Designing a minibinder against ribosomal protein uS5

The target was small ribosomal subunit protein uS5 from the Parcubacteria group.

Target sequence: MRREKPEFEQKLLDLARVTRVVKGGRRFRFRATLVIGDRKGKVGVGVAKGADVSDAIRKAYNDAKKSMINVKLSGNTISHDVEMKLGSAKILLKPASEGRGVIAGGAVRAVVDLAGVRDIVSKSIGNSNKLNVARATIEALKSLKAPRVKNEK

Starting binder sequence: QSEDERLVEELGEEIEEGNGAYAIDRLQRNINSPAIARLLEEMVEEFAEEEEEEEEEEEEGEAFRLTYDNLEEALRRFFARRRRRQ

Backbone model:
Amino acid sequence: MRREKPEFEQKLLDLARVTRVVKGGRRFRFRATLVIGDRKGKVGVGVAKGADVSDAIRKAYNDAKKSMINVKLSGNTISHDVEMKLGSAKILLKPASEGRGVIAGGAVRAVVDLAGVRDIVSKSIGNSNKLNVARATIEALKSLKAPRVKNEK
Amino acid sequence: QSEDERLVEELGEEIEEGNGAYAIDRLQRNINSPAIARLLEEMVEEFAEEEEEEEEEEEEGEAFRLTYDNLEEALRRFFARRRRRQ
Repeated sequence: MRREKPEFEQKLLDLARVTRVVKGGRRFRFRATLVIGDRKGKVGVGVAKGADVSDAIRKAYNDAKKSMINVKLSGNTISHDVEMKLGSAKILLKPASEGRGVIAGGAVRAVVDLAGVRDIVSKSIGNSNKLNVARATIEALKSLKAPRVKNEK
Repeated sequence: QSEDERLVEELGEEIEEGNGAYAIDRLQRNINSPAIARLLEEMVEEFAEEEEEEEEEEEEGEAFRLTYDNLEEALRRFFARRRRRQ
């Protein structure tokens, strides 16, 4: 193992084989959609195509880094309800008490997990496109207001 | 190398033992492993072959997907087939 610790942890949301007909036959490429994050508020989503799965994942990682955000976490959860619509994707995020865990569908779950949210409830409506759902989730998290910091007792 | 190949075998065992959530978590944590990349590639190719009667798309041939939601079931089907050998 060399310098294998990547800057951000990653999760695969979607992987597909893309077929092209070219001179001399069929060519295959792979399209990967990734969520990346540090579990400390930083999270991003990327998508890319590659000649093989490793190539697609590497490119998707770099794509995700370009659009990372910093989420204003409230402990292990978020500070308030937020609803976000992006294209046909509509999601609702709600804070949850400590120990509740992540109640979320796949793409939402991957995003909030890598953002460092440990307790949250969500609902995803309509569009099942993983990329759009992940992007909507990121925009929702991006819109969060700063949590209260002066709460001592 | 052999650690990576053992990982793939362990995933197969874990999925068949009903520990799918654990197997998926391990797979996702090791997404940069060459063995995992090869596994995913084989899975996508098998699903693509099953849906090959679909019409060809010149630019967007996205007939087959492994997704966050279907990965556990895909793994189960993949390893069940491999175990039969026939």

All structures and binding changes described here were predicted computationally, and none was confirmed by measurement.

The first variant was G61L, and per the model, binding moved downward relative to the starting design. The change put a branched hydrophobic side chain on a flexible glycine in a binder loop. Neither version could be placed reliably on the target, so contacts could not explain the drop. The starting sequence remained the working design.

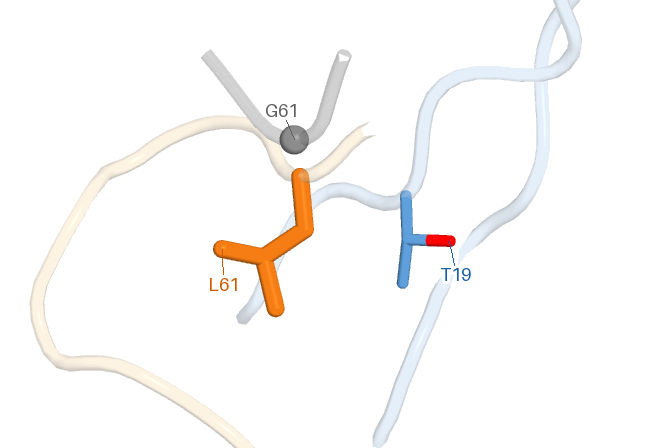
G61L near target T19, with the old side chain in gray, the new one in orange and target residues in blue. These views use one predicted model apiece and draw its polar contacts as dashes; the description keeps to bonds found in a majority of the models.

E45D was predicted to be neutral for binding. It shortened an acidic side chain in the binder's third helix by one carbon. The aspartate formed a salt bridge with target R17, but the starting design had no dependable pose to compare it with. That charge pair brought no clear advantage, and E45 stayed.

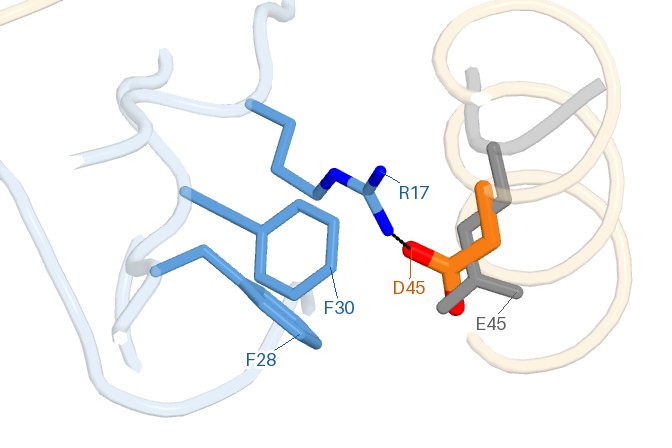
E45D with target R17, F28 and F30.

Carrying R65K, the binder was expected to attach about as firmly as before. This loop change kept the positive charge while trading a guanidinium group for an amine. The binder's placement was uncertain with either residue, so little could be learned about the position, and R65 was retained.

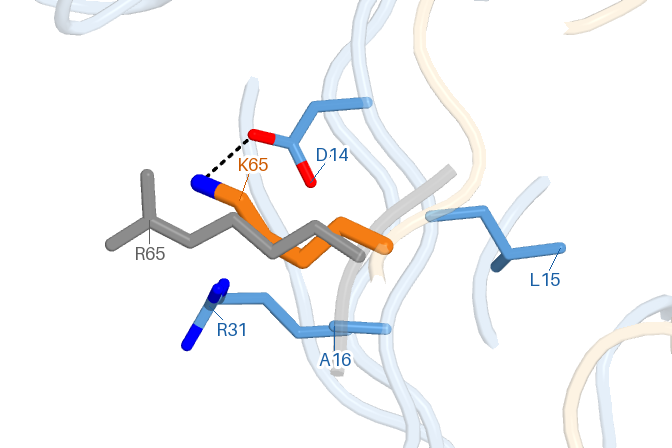
R65K with target D14, L15, A16 and R31.

It seemed from the prediction that E58F left affinity higher. Where the glutamate version had no settled pose, the new phenylalanine in the binder's loop rested against T19 on a target strand. An aromatic ring offers a broad surface to threonine's methyl group and sheds water more easily than a carboxylate, which may have helped seat the loop. E58F became the working design.

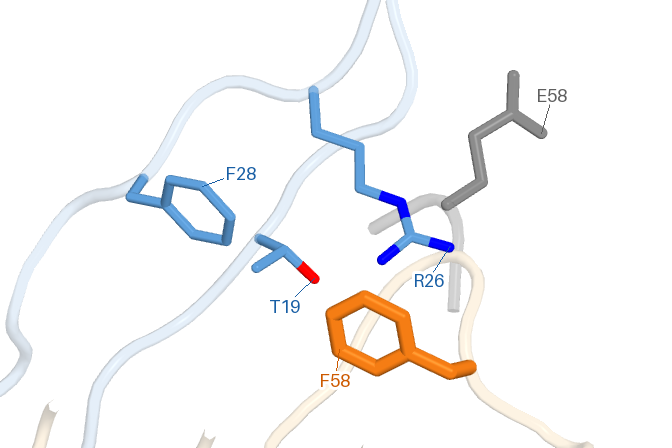
E58F with target T19, R26 and F28, the old binder superimposed on the new pose.

For V44Q, the model returned impaired binding. In the binder's third helix, V44 had nestled against target L15, A16, R17 and F30. Glutamine replaced that packing with a hydrogen bond to the L15 backbone. Binder A37 and E41 gained contacts with target V53, but E41 also came close to the like-charged target D52, while binder E45 lost target F30 and binder E52 lost its salt bridge to target R17. A compact nonpolar side chain apparently suited this patch better than a longer polar one, and V44 stayed.

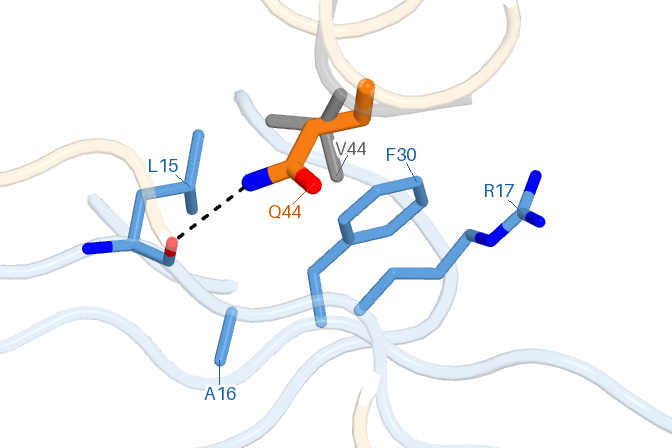
V44Q with target L15, A16, R17 and F30.

Next came E45N, which gave a far tighter predicted binder than the working design. Glutamate had lain against target F30, and asparagine kept that contact while adding a hydrogen bond to target R17. Other hydrogen bonds appeared too, from binder E41 to the target V53 backbone, from binder E52 to target T19, and from the binder F58 backbone to target R26. A short, neutral amide may have fitted beside both the ring and the arginine, letting its neighbors settle. The similarly short aspartate had made no difference, though it was tried before E58F, so charge was not cleanly isolated. E45N was carried forward.

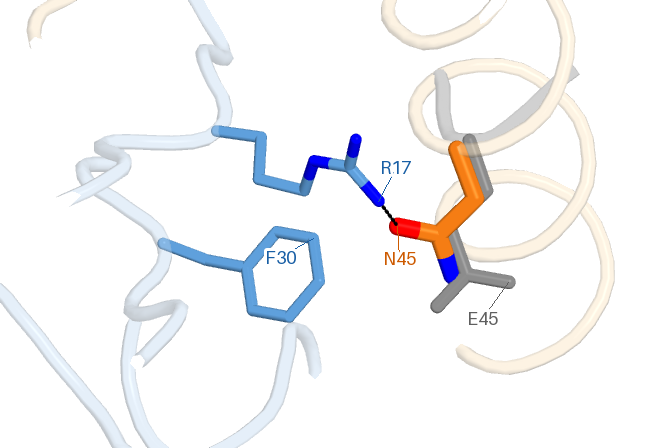
E45N with target R17 and F30.

With I31L, modelled binding moved upward. Both isoleucine and leucine at this binder loop position touched target Q10 and L12 on a strand and I57 on a helix. Since the partners were unchanged, the contacts did not account for the gain, although leucine's branch, one carbon farther from the backbone, may have fitted the surface better. I31L joined the working design.

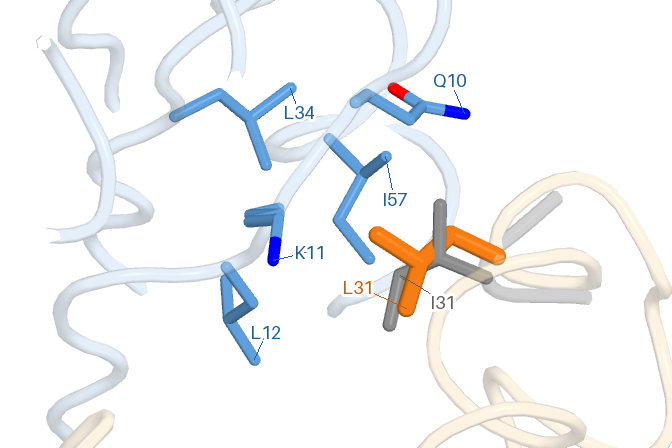
I31L with target Q10, K11, L12, L34 and I57.

L66E was computed to be strongly unfavorable for binding. Binder L66 had held target L15 through both side-chain packing and a hydrogen bond between the backbones, as at the edge of a sheet. Glutamate only grazed target A16, and the pose shifted. Binder L40 reached target L15 and the binder D69 backbone bonded to target K130, but binder F58 left target T19, and binder E60 left target R20 and V21. The leucine probably anchored much of this loop, and it was kept.

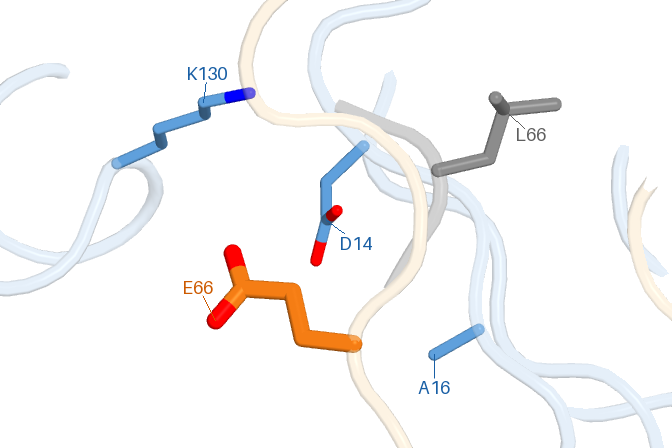
L66E with target D14, A16 and K130, the old binder superimposed on the new pose.

With N32A in place, the binder was predicted to attach less firmly. Both residues merely brushed target Q10 from a binder loop. Binder A37 gained contact with target V53, while binder V44 lost target A16. The local contacts offered little explanation, though asparagine might have helped shape the loop. N32 stayed.

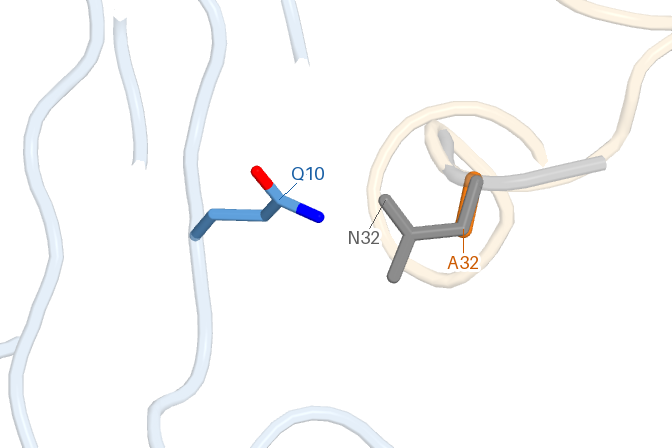
N32A with target Q10.

E62V appeared to leave predicted affinity much lower. This binder loop glutamate had lain across target A16 and V18 and formed a salt bridge with target R31. Valine, shorter and uncharged, made only glancing contact in that area. Binder V44, F58 and E60 also lost packing, and new contacts around binder R29 and L31 did not compensate. Glutamate likely worked here because its carbon stem covered nonpolar residues while its tip reached the arginine. It was retained.

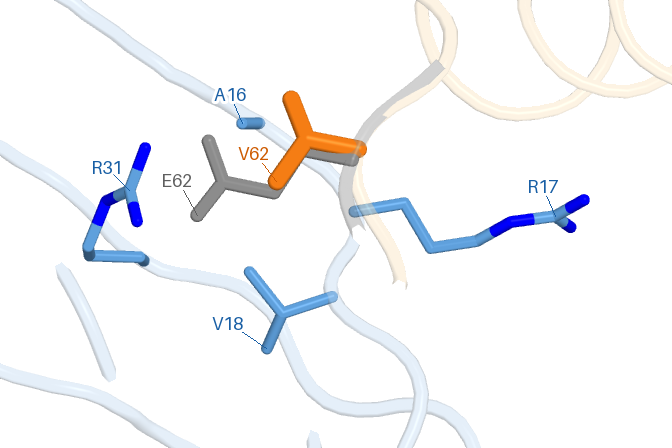
E62V with target A16, R17, V18 and R31.

The computed result for E41N was essentially unaltered binding. From the third helix, binder E41 had touched target F30, D52 and V53 and hydrogen-bonded to the V53 backbone. Asparagine kept only the V53 packing. Removing a negative charge near target D52 may have offset the lost contacts. The working design kept E41.

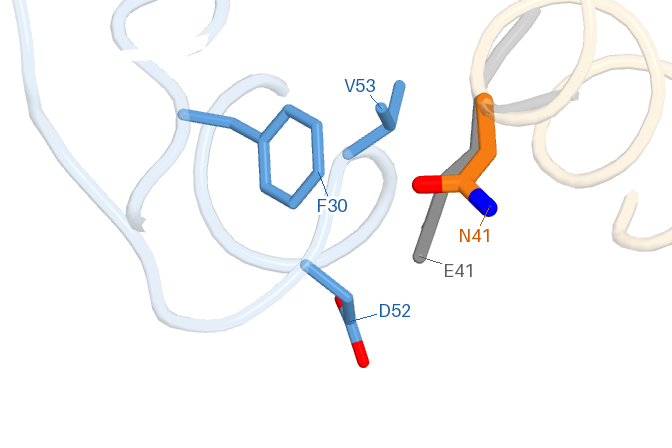
E41N with target F30, D52 and V53.

The variant evaluated next was L66K, a far looser binder in the model. Lysine gave up leucine's packing and backbone bond with target L15 and found no lasting partner. The loop rearranged, with binder A63 taking over from G61 in pairing with the target T19 backbone. Binder F64 reached target V18 and binder E62 paired with target K49, while binder V44 and E60 lost contacts. Both charges had now fared badly at position 66, suggesting a need for a hydrophobic side chain, and L66 stayed.

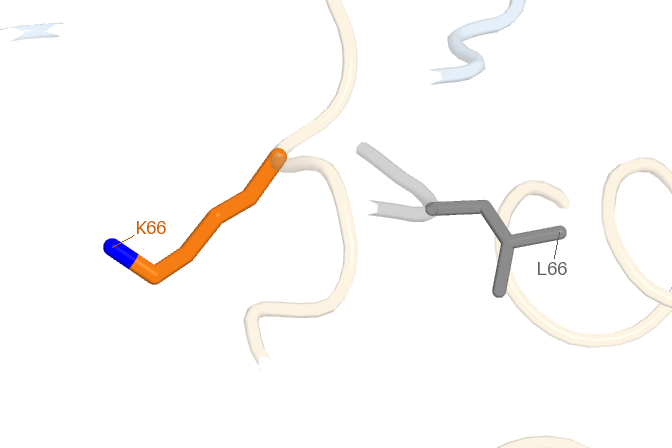
L66K, with the old binder superimposed on the new pose and no target residue close enough to draw.

After E60D, the model's estimate of binding moved sharply downward. Binder E60 had stretched from its loop along target R20 and V21 and hydrogen-bonded to the V21 backbone. Aspartate made no persistent contact. Binder E52 and F58 also let go of target T19, and binder V44 lost target A16. With the charge unchanged, reach was the likely issue, and E60 was kept.

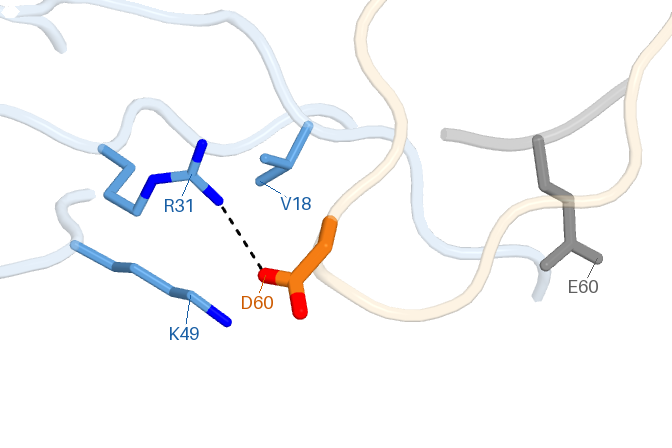
E60D with target V18, R31 and K49, the old binder superimposed on the new pose.

F58P was predicted to be unfavorable for binding. Proline lost the phenylalanine's contact with target T19 and only skimmed target R26. Binder E52 also lost its hydrogen bond to target T19, and binder E62 came away from target V18. Proline is smaller and restricts the backbone, and either could have mattered. Together with the earlier glutamate, this suggested that a large nonpolar surface suited the position. F58 remained.

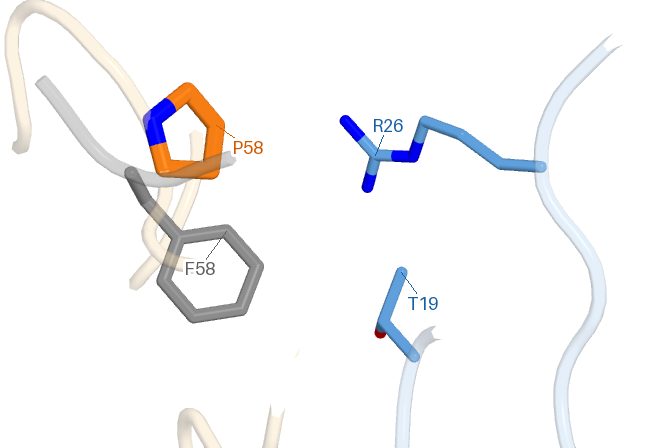
F58P with target T19 and R26.

Bearing Y68V, the binder was expected to hold the target more firmly. Tyrosine in the binder's loop had touched target K11, L13, G106 and A110, and its backbone had paired with L13. Valine kept that pairing and the L13 and G106 contacts, gave up K11 and A110, and reached target K130. Binder L31 now met target K11, and binder D69 settled against target K130. Valine favors an extended backbone, and its smaller size may have let the neighbors approach more closely. Y68V was adopted.

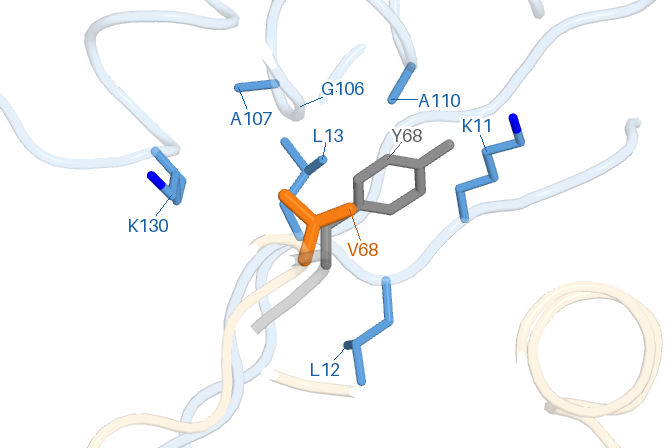
Y68V with target K11, L13, G106, A110 and K130.

Q1P seemed to leave computed affinity where it was. Neither glutamine nor proline at the binder's N-terminus stayed in contact with the target, which fitted the lack of effect. Q1 was retained.

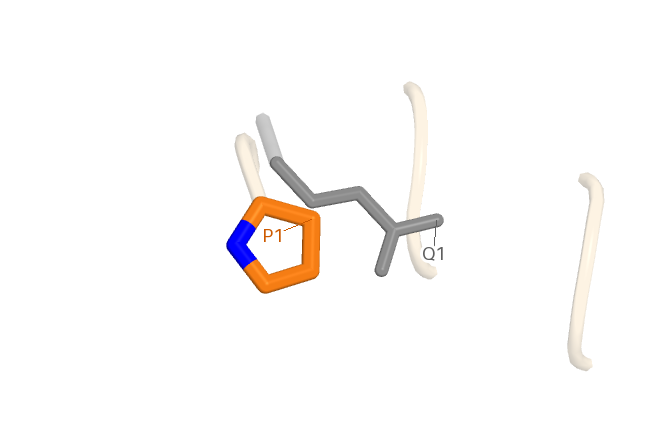
Q1P, with no target residue close enough to draw.

The best design overall was I31L+E45N+E58F+Y68V. It was predicted to bind far better than the starting design, and its interface was modelled with confidence.

Final binder sequence: QSEDERLVEELGEEIEEGNGAYAIDRLQRNLNSPAIARLLEEMVNEFAEEEEEEEEEFEEGEAFRLTVDNLEEALRRFFARRRRRQ

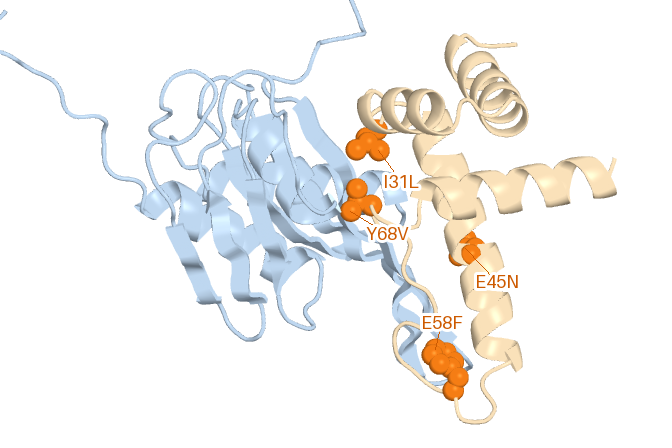
The final complex, with the target in pale blue, the binder in pale orange and the side chains changed from the start as orange spheres.

The predictions favored a binder that followed the target's strand from Q10 to V21 with both a helix and an extended loop. In the loop, binder G61, L66 and V68 paired their backbones with target T19, L15 and L13. The preferred side chains were hydrophobic leucine at 66, compact valine at 68 and an aromatic ring at 58. Full-length glutamates were favored at 60, along target R20 and V21, and at 62, reaching target R31.

In the binder's third helix, the model favored a small hydrophobic residue at 44 and a short neutral amide at 45, beside target R17 and F30. Binder E49 and E52 supplied salt bridges to target R17, though neither was varied. In the preceding loop, leucine at 31 was preferred against target L12 and I57, with asparagine at 32 next to target Q10. Binder position 41 tolerated asparagine, and position 1 tolerated proline.

The changes most strongly disfavored in the predictions were either charge at binder position 66, a shorter acid at 60 and valine in place of the acid at 62. Glutamine at 44, proline at 58, alanine at 32 and, on less certain structural grounds, leucine at 61 were also predicted to weaken binding.